# Reshaping a nanobody against a bacterial TIR domain-containing protein

The target, a bacterial TIR domain-containing protein: MIFLSHNHNDKGIIEPIAIRLADIFGQDQVFYDSWSMQPGDGIIDKMNEGLEKTTHFFFFVSANSLKSNMVKMEWQNAIFKASNGKCKVIPVRLDSSSMPAILSQSLYIDLYSNGLDASIGQMVNVIQGNSTFSSSNNVFSNLTFELTQKSENELEIKIAANYYLEPIPNFLILVDNEDGELKFELPNENMFVGGFNKGVPLNNGRVVNAQLMRAPRGITPTIPLRILMKKTDGVDFKFIGVLHQTSEEEYQPIPIKQ

The starting nanobody: QVQLQESGGGLVQAGGSLRLSCAASGTIFRDYDMGWYRQAPGKERELVASISITDVTYYADSVKGRFTISRDNAKNTVYLQMNSLKPEDTAVYYCAVDLNISIGRRRGPNYWGQGTQVTVSS

Predicted structure:
Amino acid sequence: MIFLSHNHNDKGIIEPIAIRLADIFGQDQVFYDSWSMQPGDGIIDKMNEGLEKTTHFFFFVSANSLKSNMVKMEWQNAIFKASNGKCKVIPVRLDSSSMPAILSQSLYIDLYSNGLDASIGQMVNVIQGNSTFSSSNNVFSNLTFELTQKSENELEIKIAANYYLEPIPNFLILVDNEDGELKFELPNENMFVGGFNKGVPLNNGRVVNAQLMRAPRGITPTIPLRILMKKTDGVDFKFIGVLHQTSEEEYQPIPIKQ
Amino acid sequence: QVQLQESGGGLVQAGGSLRLSCAASGTIFRDYDMGWYRQAPGKERELVASISITDVTYYADSVKGRFTISRDNAKNTVYLQMNSLKPEDTAVYYCAVDLNISIGRRRGPNYWGQGTQVTVSS
Repeated sequence: MIFLSHNHNDKGIIEPIAIRLADIFGQDQVFYDSWSMQPGDGIIDKMNEGLEKTTHFFFFVSANSLKSNMVKMEWQNAIFKASNGKCKVIPVRLDSSSMPAILSQSLYIDLYSNGLDASIGQMVNVIQGNSTFSSSNNVFSNLTFELTQKSENELEIKIAANYYLEPIPNFLILVDNEDGELKFELPNENMFVGGFNKGVPLNNGRVVNAQLMRAPRGITPTIPLRILMKKTDGVDFKFIGVLHQTSEEEYQPIPIKQ
Repeated sequence: QVQLQESGGGLVQAGGSLRLSCAASGTIFRDYDMGWYRQAPGKERELVASISITDVTYYADSVKGRFTISRDNAKNTVYLQMNSLKPEDTAVYYCAVDLNISIGRRRGPNYWGQGTQVTVSS
């Protein structure tokens, strides 16, 4: 059983993680606040029941969780259980807060620095008994894309979810092409919402152009998203990369699959 | 584990040339865009040049026409050819896997080299 120890004020960050882990391992394998509570349940009694069954304890470290007596009780109990070889305790960093010294001597998952997709991949690897942490986990991405030249003037971008459902189907196709040089289609979809955006500033200081592509469905391991990019003769494809929306105002690069 | 090693820095006269190299270990080199950044004393780290996975290049205005970025996928190596060097090019140069091709909350590139010093005397 997987225990996600967090403060209620961090729930917005934890809930997407809980949903994705439940999709992989089963909802009955994930102890997460709102899923296990019924009207009339004692909070301490339900916590103790969940901790008894826990094999993997993820402690989400934030300013909020470090001030919580409930969260402190949870990870102190998990440390005792881990000393008997019955539980793995894995810290997950959510912000710049200092980690408790006993936990800082272990490898931890750095969600704050590495983002959601990399952190979920590290959690999955730990749960499945793979290596607890490696440098390859810092670049984990569930989403990848492939490029295929379909014809002289047609380039296909195939976006795939390699491990689990991605429910947010919102992408920016980054290009150095000017407005009107390219046309974008989703050949296997009835519609999409999108538009060409000029002068998009990136975090690295570049200003680029981007096509917004909002598909009408999530991306599954069995059903990738296909984007057809078209040009006319005499125009070059100046393709830079693909960004995926990870929150309301955040877009992060996804890797190419070679 | 991914590691980046920069080399080729040094002291050079104004108008001279240097070639920087960045050797990468691991498979991340081919999966993301690569970039060269620099940091002069008392200044923020800035993007100098980048190369996409499809070999689309970018140059900051201050180096355009003088610097050339390239890569050799067989050797997992990125190069920065620096010609017509000026004293204002004096900085520590860093190779990076450029995950700051992104929007929203700022993250530095996840993988930096240790940097290589370039000093251009007038």

Each chain is numbered sequentially, without an antibody numbering scheme. Residues above 122 belong to the target, and lower numbers are the nanobody's unless marked otherwise.

The site is a surface of strands and loops. The nanobody's CDR1 meets the target's tail around Ile256, CDR2 lies against Phe145, Phe239, Ile240 and Arg206, and CDR3 pairs its backbone with Asn203, Asn204 and Tyr251.

All structures and outcomes here are computed, with a model's rating of each interface standing in for measured binding. Each step applies one or more swaps to the baseline, the best design so far.

## 1. G108A

Gly108, in CDR3, has no stable contact with the target. With alanine, predicted affinity rises, and G108A joins the baseline. Ala108 has no steady partner either, so the contacts do not explain the gain. Alanine may restrict the loop's flexibility.

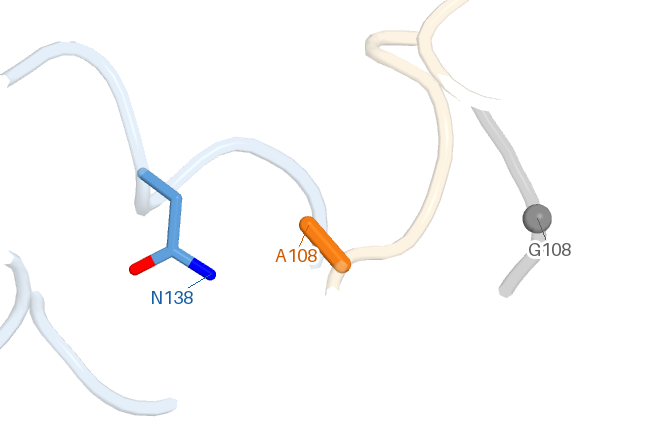
G108A near target Asn138, with the old binder overlaid on the new pose (old residue gray, new orange, target blue). These views use one predicted model apiece and draw its polar contacts as dashes; some don't hold up in repeat predictions, and the text doesn't count them.

## 2. D33K/G104L

Asp33 in CDR1 grazes target Ile240, and the backbone of Gly104 in CDR3 hydrogen-bonds to Asn203. The pair scores far below the baseline and is dropped. The model cannot place this variant reliably. Either the charge reversal or the loss of glycine's backbone freedom could be responsible.

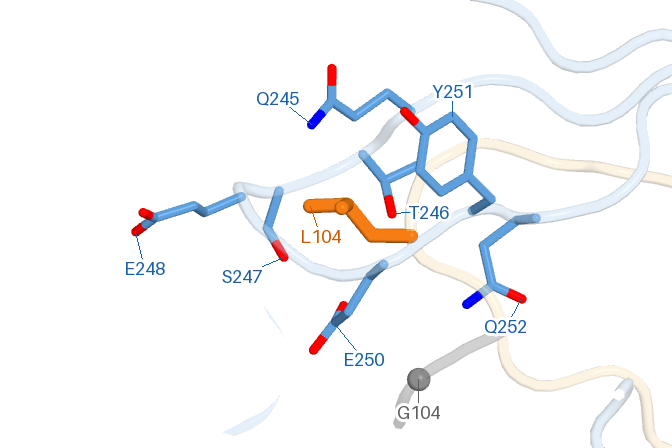
G104L overlaid on the earlier pose, near target Glu250, Tyr251 and Gln252.

## 3. D31N/D98N

Asp31 in CDR1 pairs backbones with target Ile256, while Asp98 in CDR3 hydrogen-bonds to Asn204. Neutralizing both brings a large predicted loss. Asn31 only brushes the tail, and Asn98 has no steady partner. Both hydrogen bonds may matter, but their effects cannot be separated here.

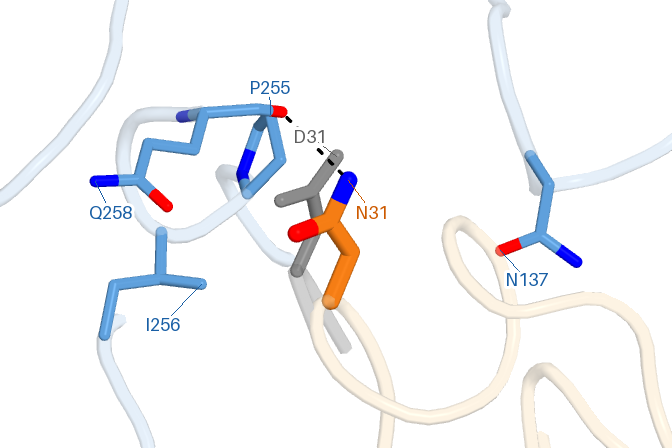
D31N beside target Pro255, Ile256 and Gln258.

## 4. T54F

Thr54 in CDR2 hydrogen-bonds to the backbone of target Phe239. Predicted affinity falls sharply. Phe54 rests against Ile256 instead, and Asp31 and Tyr32 lose their holds on the tail. The position seems to suit a small hydroxyl side chain better than a bulky ring.

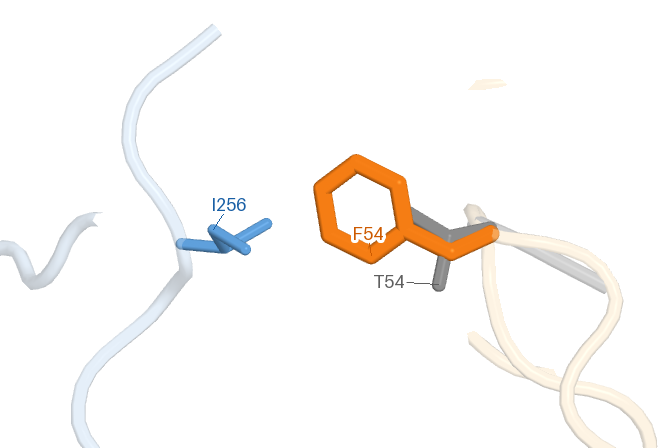
T54F beside target Ile256, with the old binder overlaid on the new pose.

## 5. R105Y

In the baseline, CDR3's Arg105 forms a salt bridge with target Glu250 and hydrogen bonds with target Ser113 and Gln252. Tyrosine scores far below it. Tyr105 makes only a backbone hydrogen bond to Glu250, and the backbone pairings of Asp31 with Ile256 and Asn100 with Asn203 disappear. This wider disturbance may matter more than the missing charge.

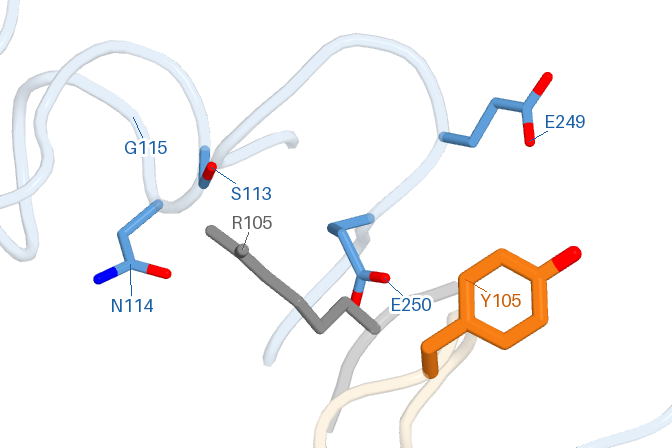
R105Y near target Ser113, Asn114 and Glu250.

## 6. D33E

Asp33, at the edge of target Ile240, is lengthened by one carbon. The result is a large predicted loss, even though Glu33 gains a salt bridge to Arg206. The contacts leave this unexplained, though there may be little room for a longer side chain.

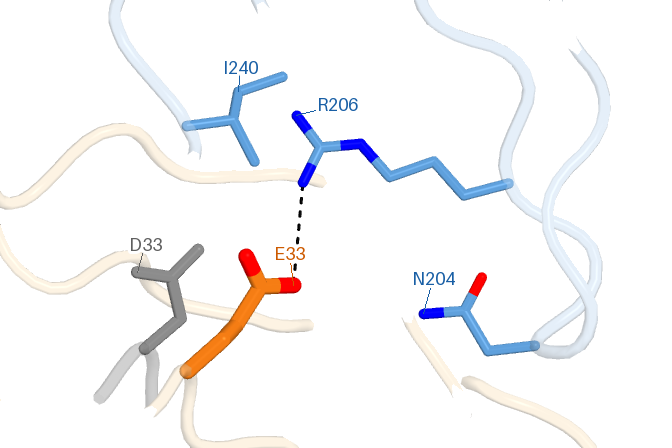
D33E among target Asn204, Arg206 and Ile240.

## 7. I53T

Ile53 in CDR2 nestles against target Phe145, Phe239 and Ile256. With threonine, predicted affinity falls steeply. Thr53 keeps Ile256 and adds a backbone hydrogen bond to Gln258, but leaves both rings, while CDR1 loses contacts with the tail. Threonine is probably too small and polar for this hydrophobic patch.

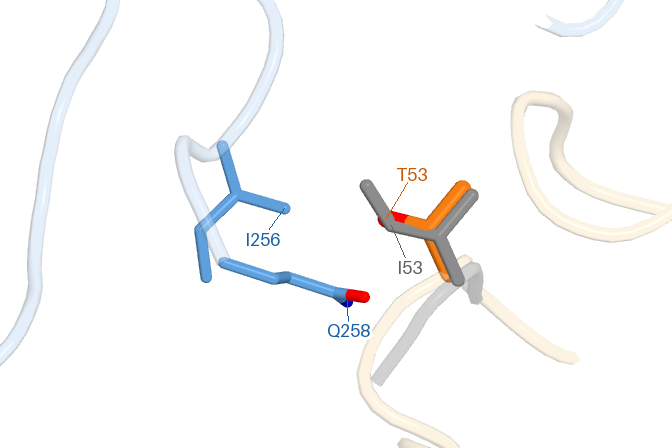
I53T near target Ile256 and Gln258, with the old binder overlaid on the new pose.

## 8. D31V/S102N

Asp31 pairs with the backbone of target Ile256. Ser102 in CDR3 touches Gln252 and bonds to Asn203 through both backbone and hydroxyl. The variant scores far below the baseline. Val31 loses the pairing, and Asn102 turns toward Leu243 and Tyr251, holding Asn203 by backbone alone. Either swap could account for the loss.

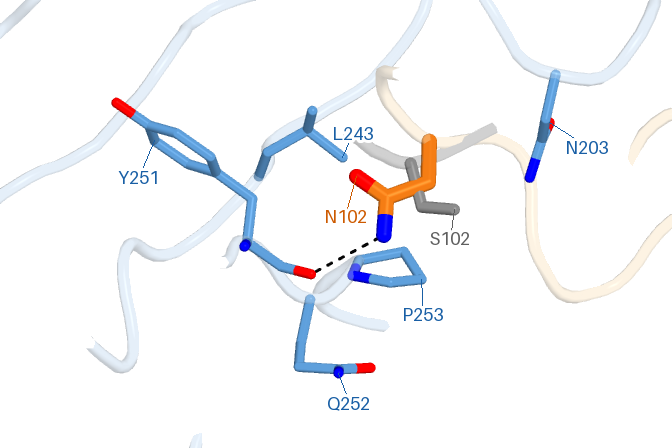
S102N among target Asn203, Leu243 and Tyr251.

## 9. Y32I

Tyr32 in CDR1 lies against target Pro255. Isoleucine gives a large predicted loss. It finds no lasting contact, and Asp31 and Ser52 lose their bonds to the target backbone. Aromatic rings stack well on proline, an arrangement that a branched side chain probably cannot replace.

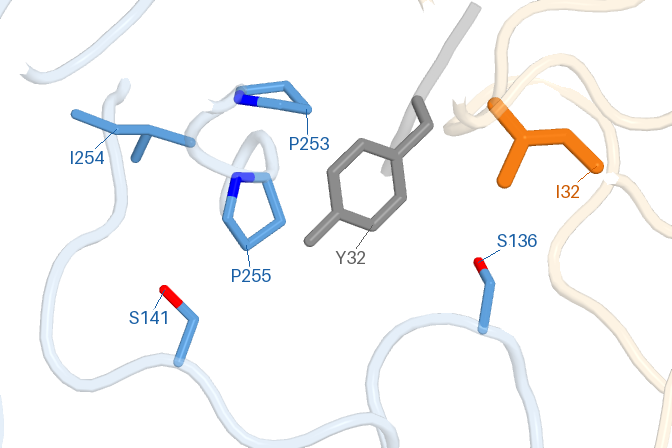
Y32I near target Pro253, Ile254 and Pro255.

## 10. D31E

Asp31 holds target Ile256 through a hydrogen bond between backbones. Glutamate scores above the baseline, so D31E is carried forward with G108A. Glu31 makes the same bond, leaving no obvious cause for the gain. The longer acid may simply sit more comfortably beside the tail.

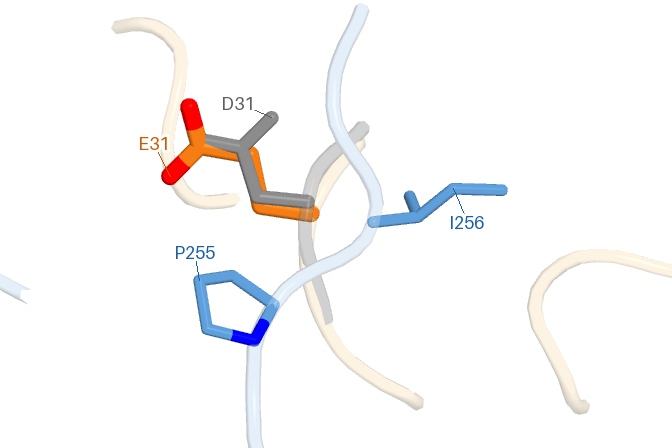
D31E beside target Pro255 and Ile256.

## 11. Y32W

Tyr32 now touches both Pro253 and Pro255 of the target. Predicted affinity falls with tryptophan, and tyrosine stays. Trp32 keeps both prolines and adds Val139 and Ile254, so more contact need not mean a better fit. The loss is milder than with isoleucine, suggesting a preference for a ring of tyrosine's size.

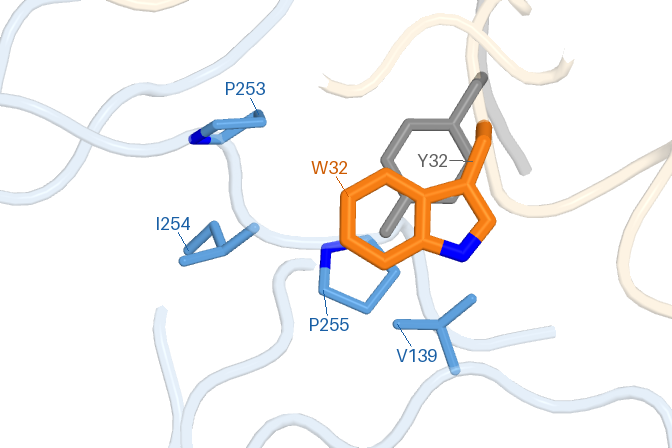
Y32W among target Val139, Pro253, Ile254 and Pro255.

## 12. S52N

Ser52 in CDR2 hydrogen-bonds to the backbone of target Phe239 and touches Ile240. The swap brings a large predicted loss. No trustworthy pose emerges, so the reason is tentative: asparagine may be too long for such a close approach to the backbone.

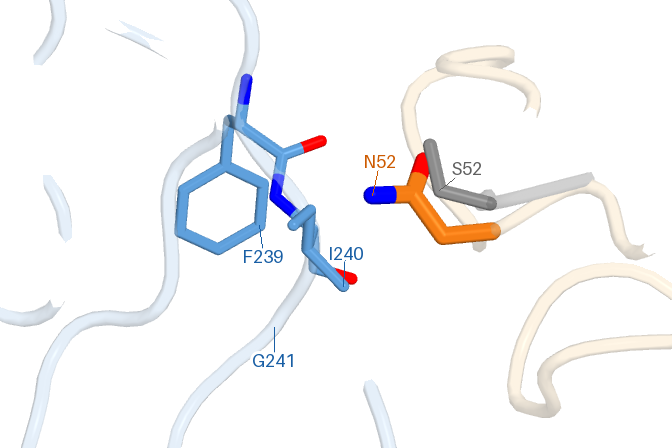
S52N overlaid on the earlier pose, beside target Phe239, Ile240 and Gly241.

## 13. S102G

Ser102 lies against target Gln252 and offers its hydroxyl to Asn203. Without that side chain, predicted affinity falls sharply. Gly102 retains only the backbone bonds to Asn203, while its neighbors Ile101 and Ile103 slip off Leu202 and Val200, respectively. Serine likely helps keep this stretch aligned.

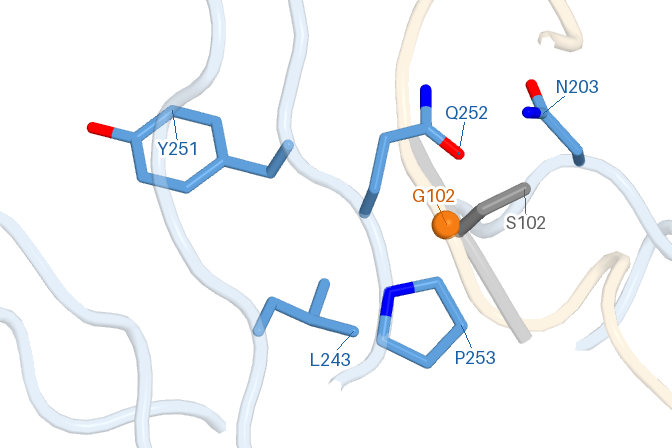
S102G near target Asn203, Tyr251 and Gln252.

## 14. R105P/R107P

In CDR3, Arg105 forms a salt bridge with target Glu250, while Arg107 skims Gln252. The two prolines yield a predicted gain and enter the baseline. Pro105 rests on Glu250, Pro107 meets Asn203, and Arg106 now supplies the salt bridge. The prolines may stiffen the loop in a suitable shape, though neither can be credited alone.

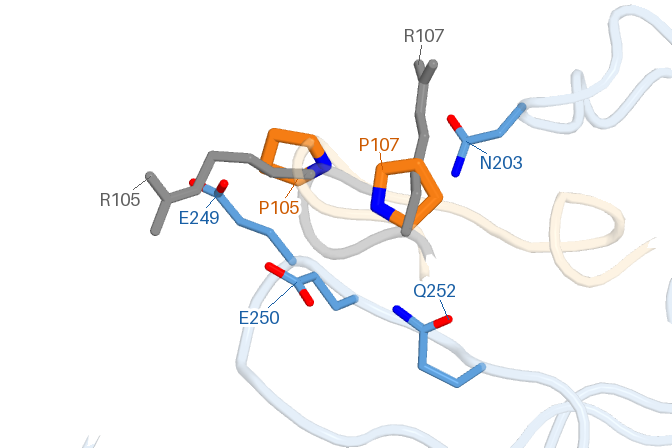
R105P/R107P near target Asn203, Glu250 and Gln252.

## 15. R30K

Arg30 in CDR1 lies along target Gln258 and bonds to it through its own backbone. Lysine scores about level with the baseline and is not adopted. Lys30 keeps the packing without the hydrogen bond, which suggests that this bond contributes little.

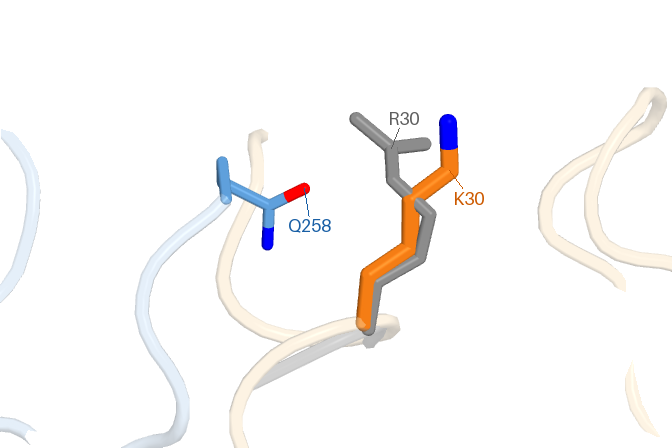
R30K beside target Gln258.

## 16. R106K

Arg106 sits against target Glu250 in a salt bridge. Predicted affinity is essentially unchanged with lysine, so arginine stays. Lys106 gives up the bridge and makes a backbone hydrogen bond to Gln252. Either the bridge is worth little or the new bond offsets it.

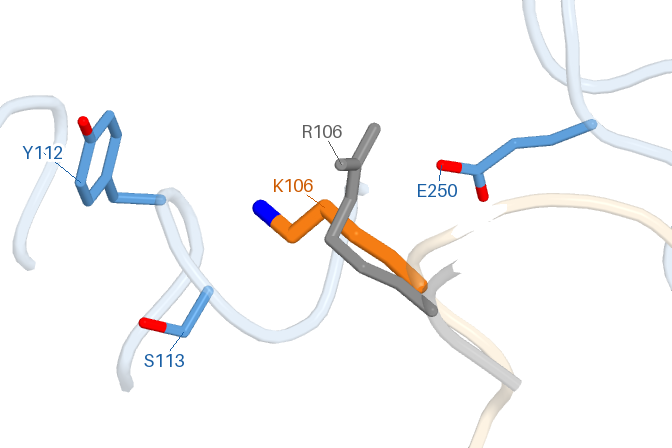
R106K near target Tyr112, Ser113 and Glu250.

## 17. R30Y/Y58R

Arg30 contacts target Gln258, and CDR2's Tyr58 leans on Arg206. The pair scores far below the baseline. The nanobody shifts: Tyr30 reaches Gly241, Val242, Pro253 and Ile254, Arg58 has no stable partner, and Glu31 and Tyr32 lose their holds. Tyr30 may draw CDR1 out of place, or Arg206 may repel Arg58.

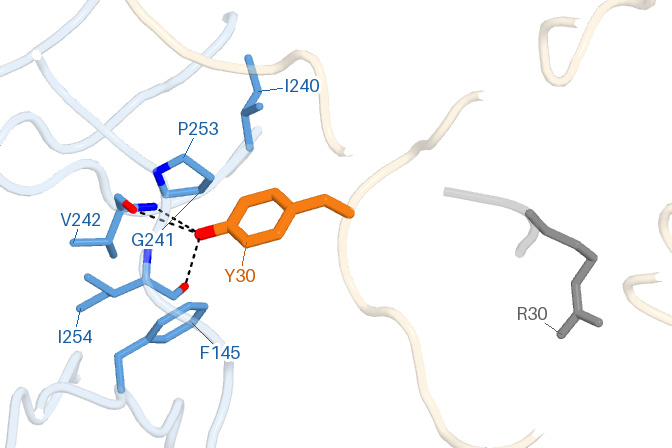
R30Y near target Gly241, Val242, Pro253 and Ile254, with the old binder overlaid on the new pose.

## What this target wants from a binder

The best design comes from step 14 and carries D31E/R105P/R107P/G108A. It scores far above the start, with a confidently predicted interface.

Its sequence: QVQLQESGGGLVQAGGSLRLSCAASGTIFREYDMGWYRQAPGKERELVASISITDVTYYADSVKGRFTISRDNAKNTVYLQMNSLKPEDTAVYYCAVDLNISIGPRPAPNYWGQGTQVTVSS

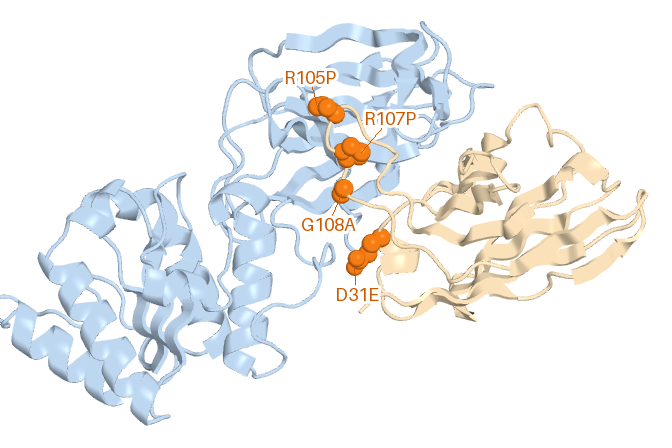
The final complex, with the target pale blue, the nanobody pale orange and the side chains of D31E/R105P/R107P/G108A as orange spheres.

The predictions favor preserving backbone pairing in two regions: Glu31 with target Ile256, and Asn100, Ser102 and Ile103 with target Asn203, Asn204 and Tyr251. They favor small hydroxyl side chains at 52 and 54 for the Phe239 backbone, and at 102 for Asn203. They also prefer hydrophobic isoleucine at 53, tyrosine at 32 against the target's prolines, and the shorter acid at 33. Ile101 and Ile103 cover a hydrophobic patch around Leu202, although no swap tests them.

The predicted gains come from glutamate at 31 and from less flexible residues late in CDR3: the proline pair at 105 and 107, and alanine at 108. Lysine is tolerated at 30 and 106. The predictions argue against enlarging the small hydrogen-bonding residues, putting glycine at 102, making 53 polar or placing tyrosine at 105. An added salt bridge or a larger ring is no guarantee of higher predicted affinity.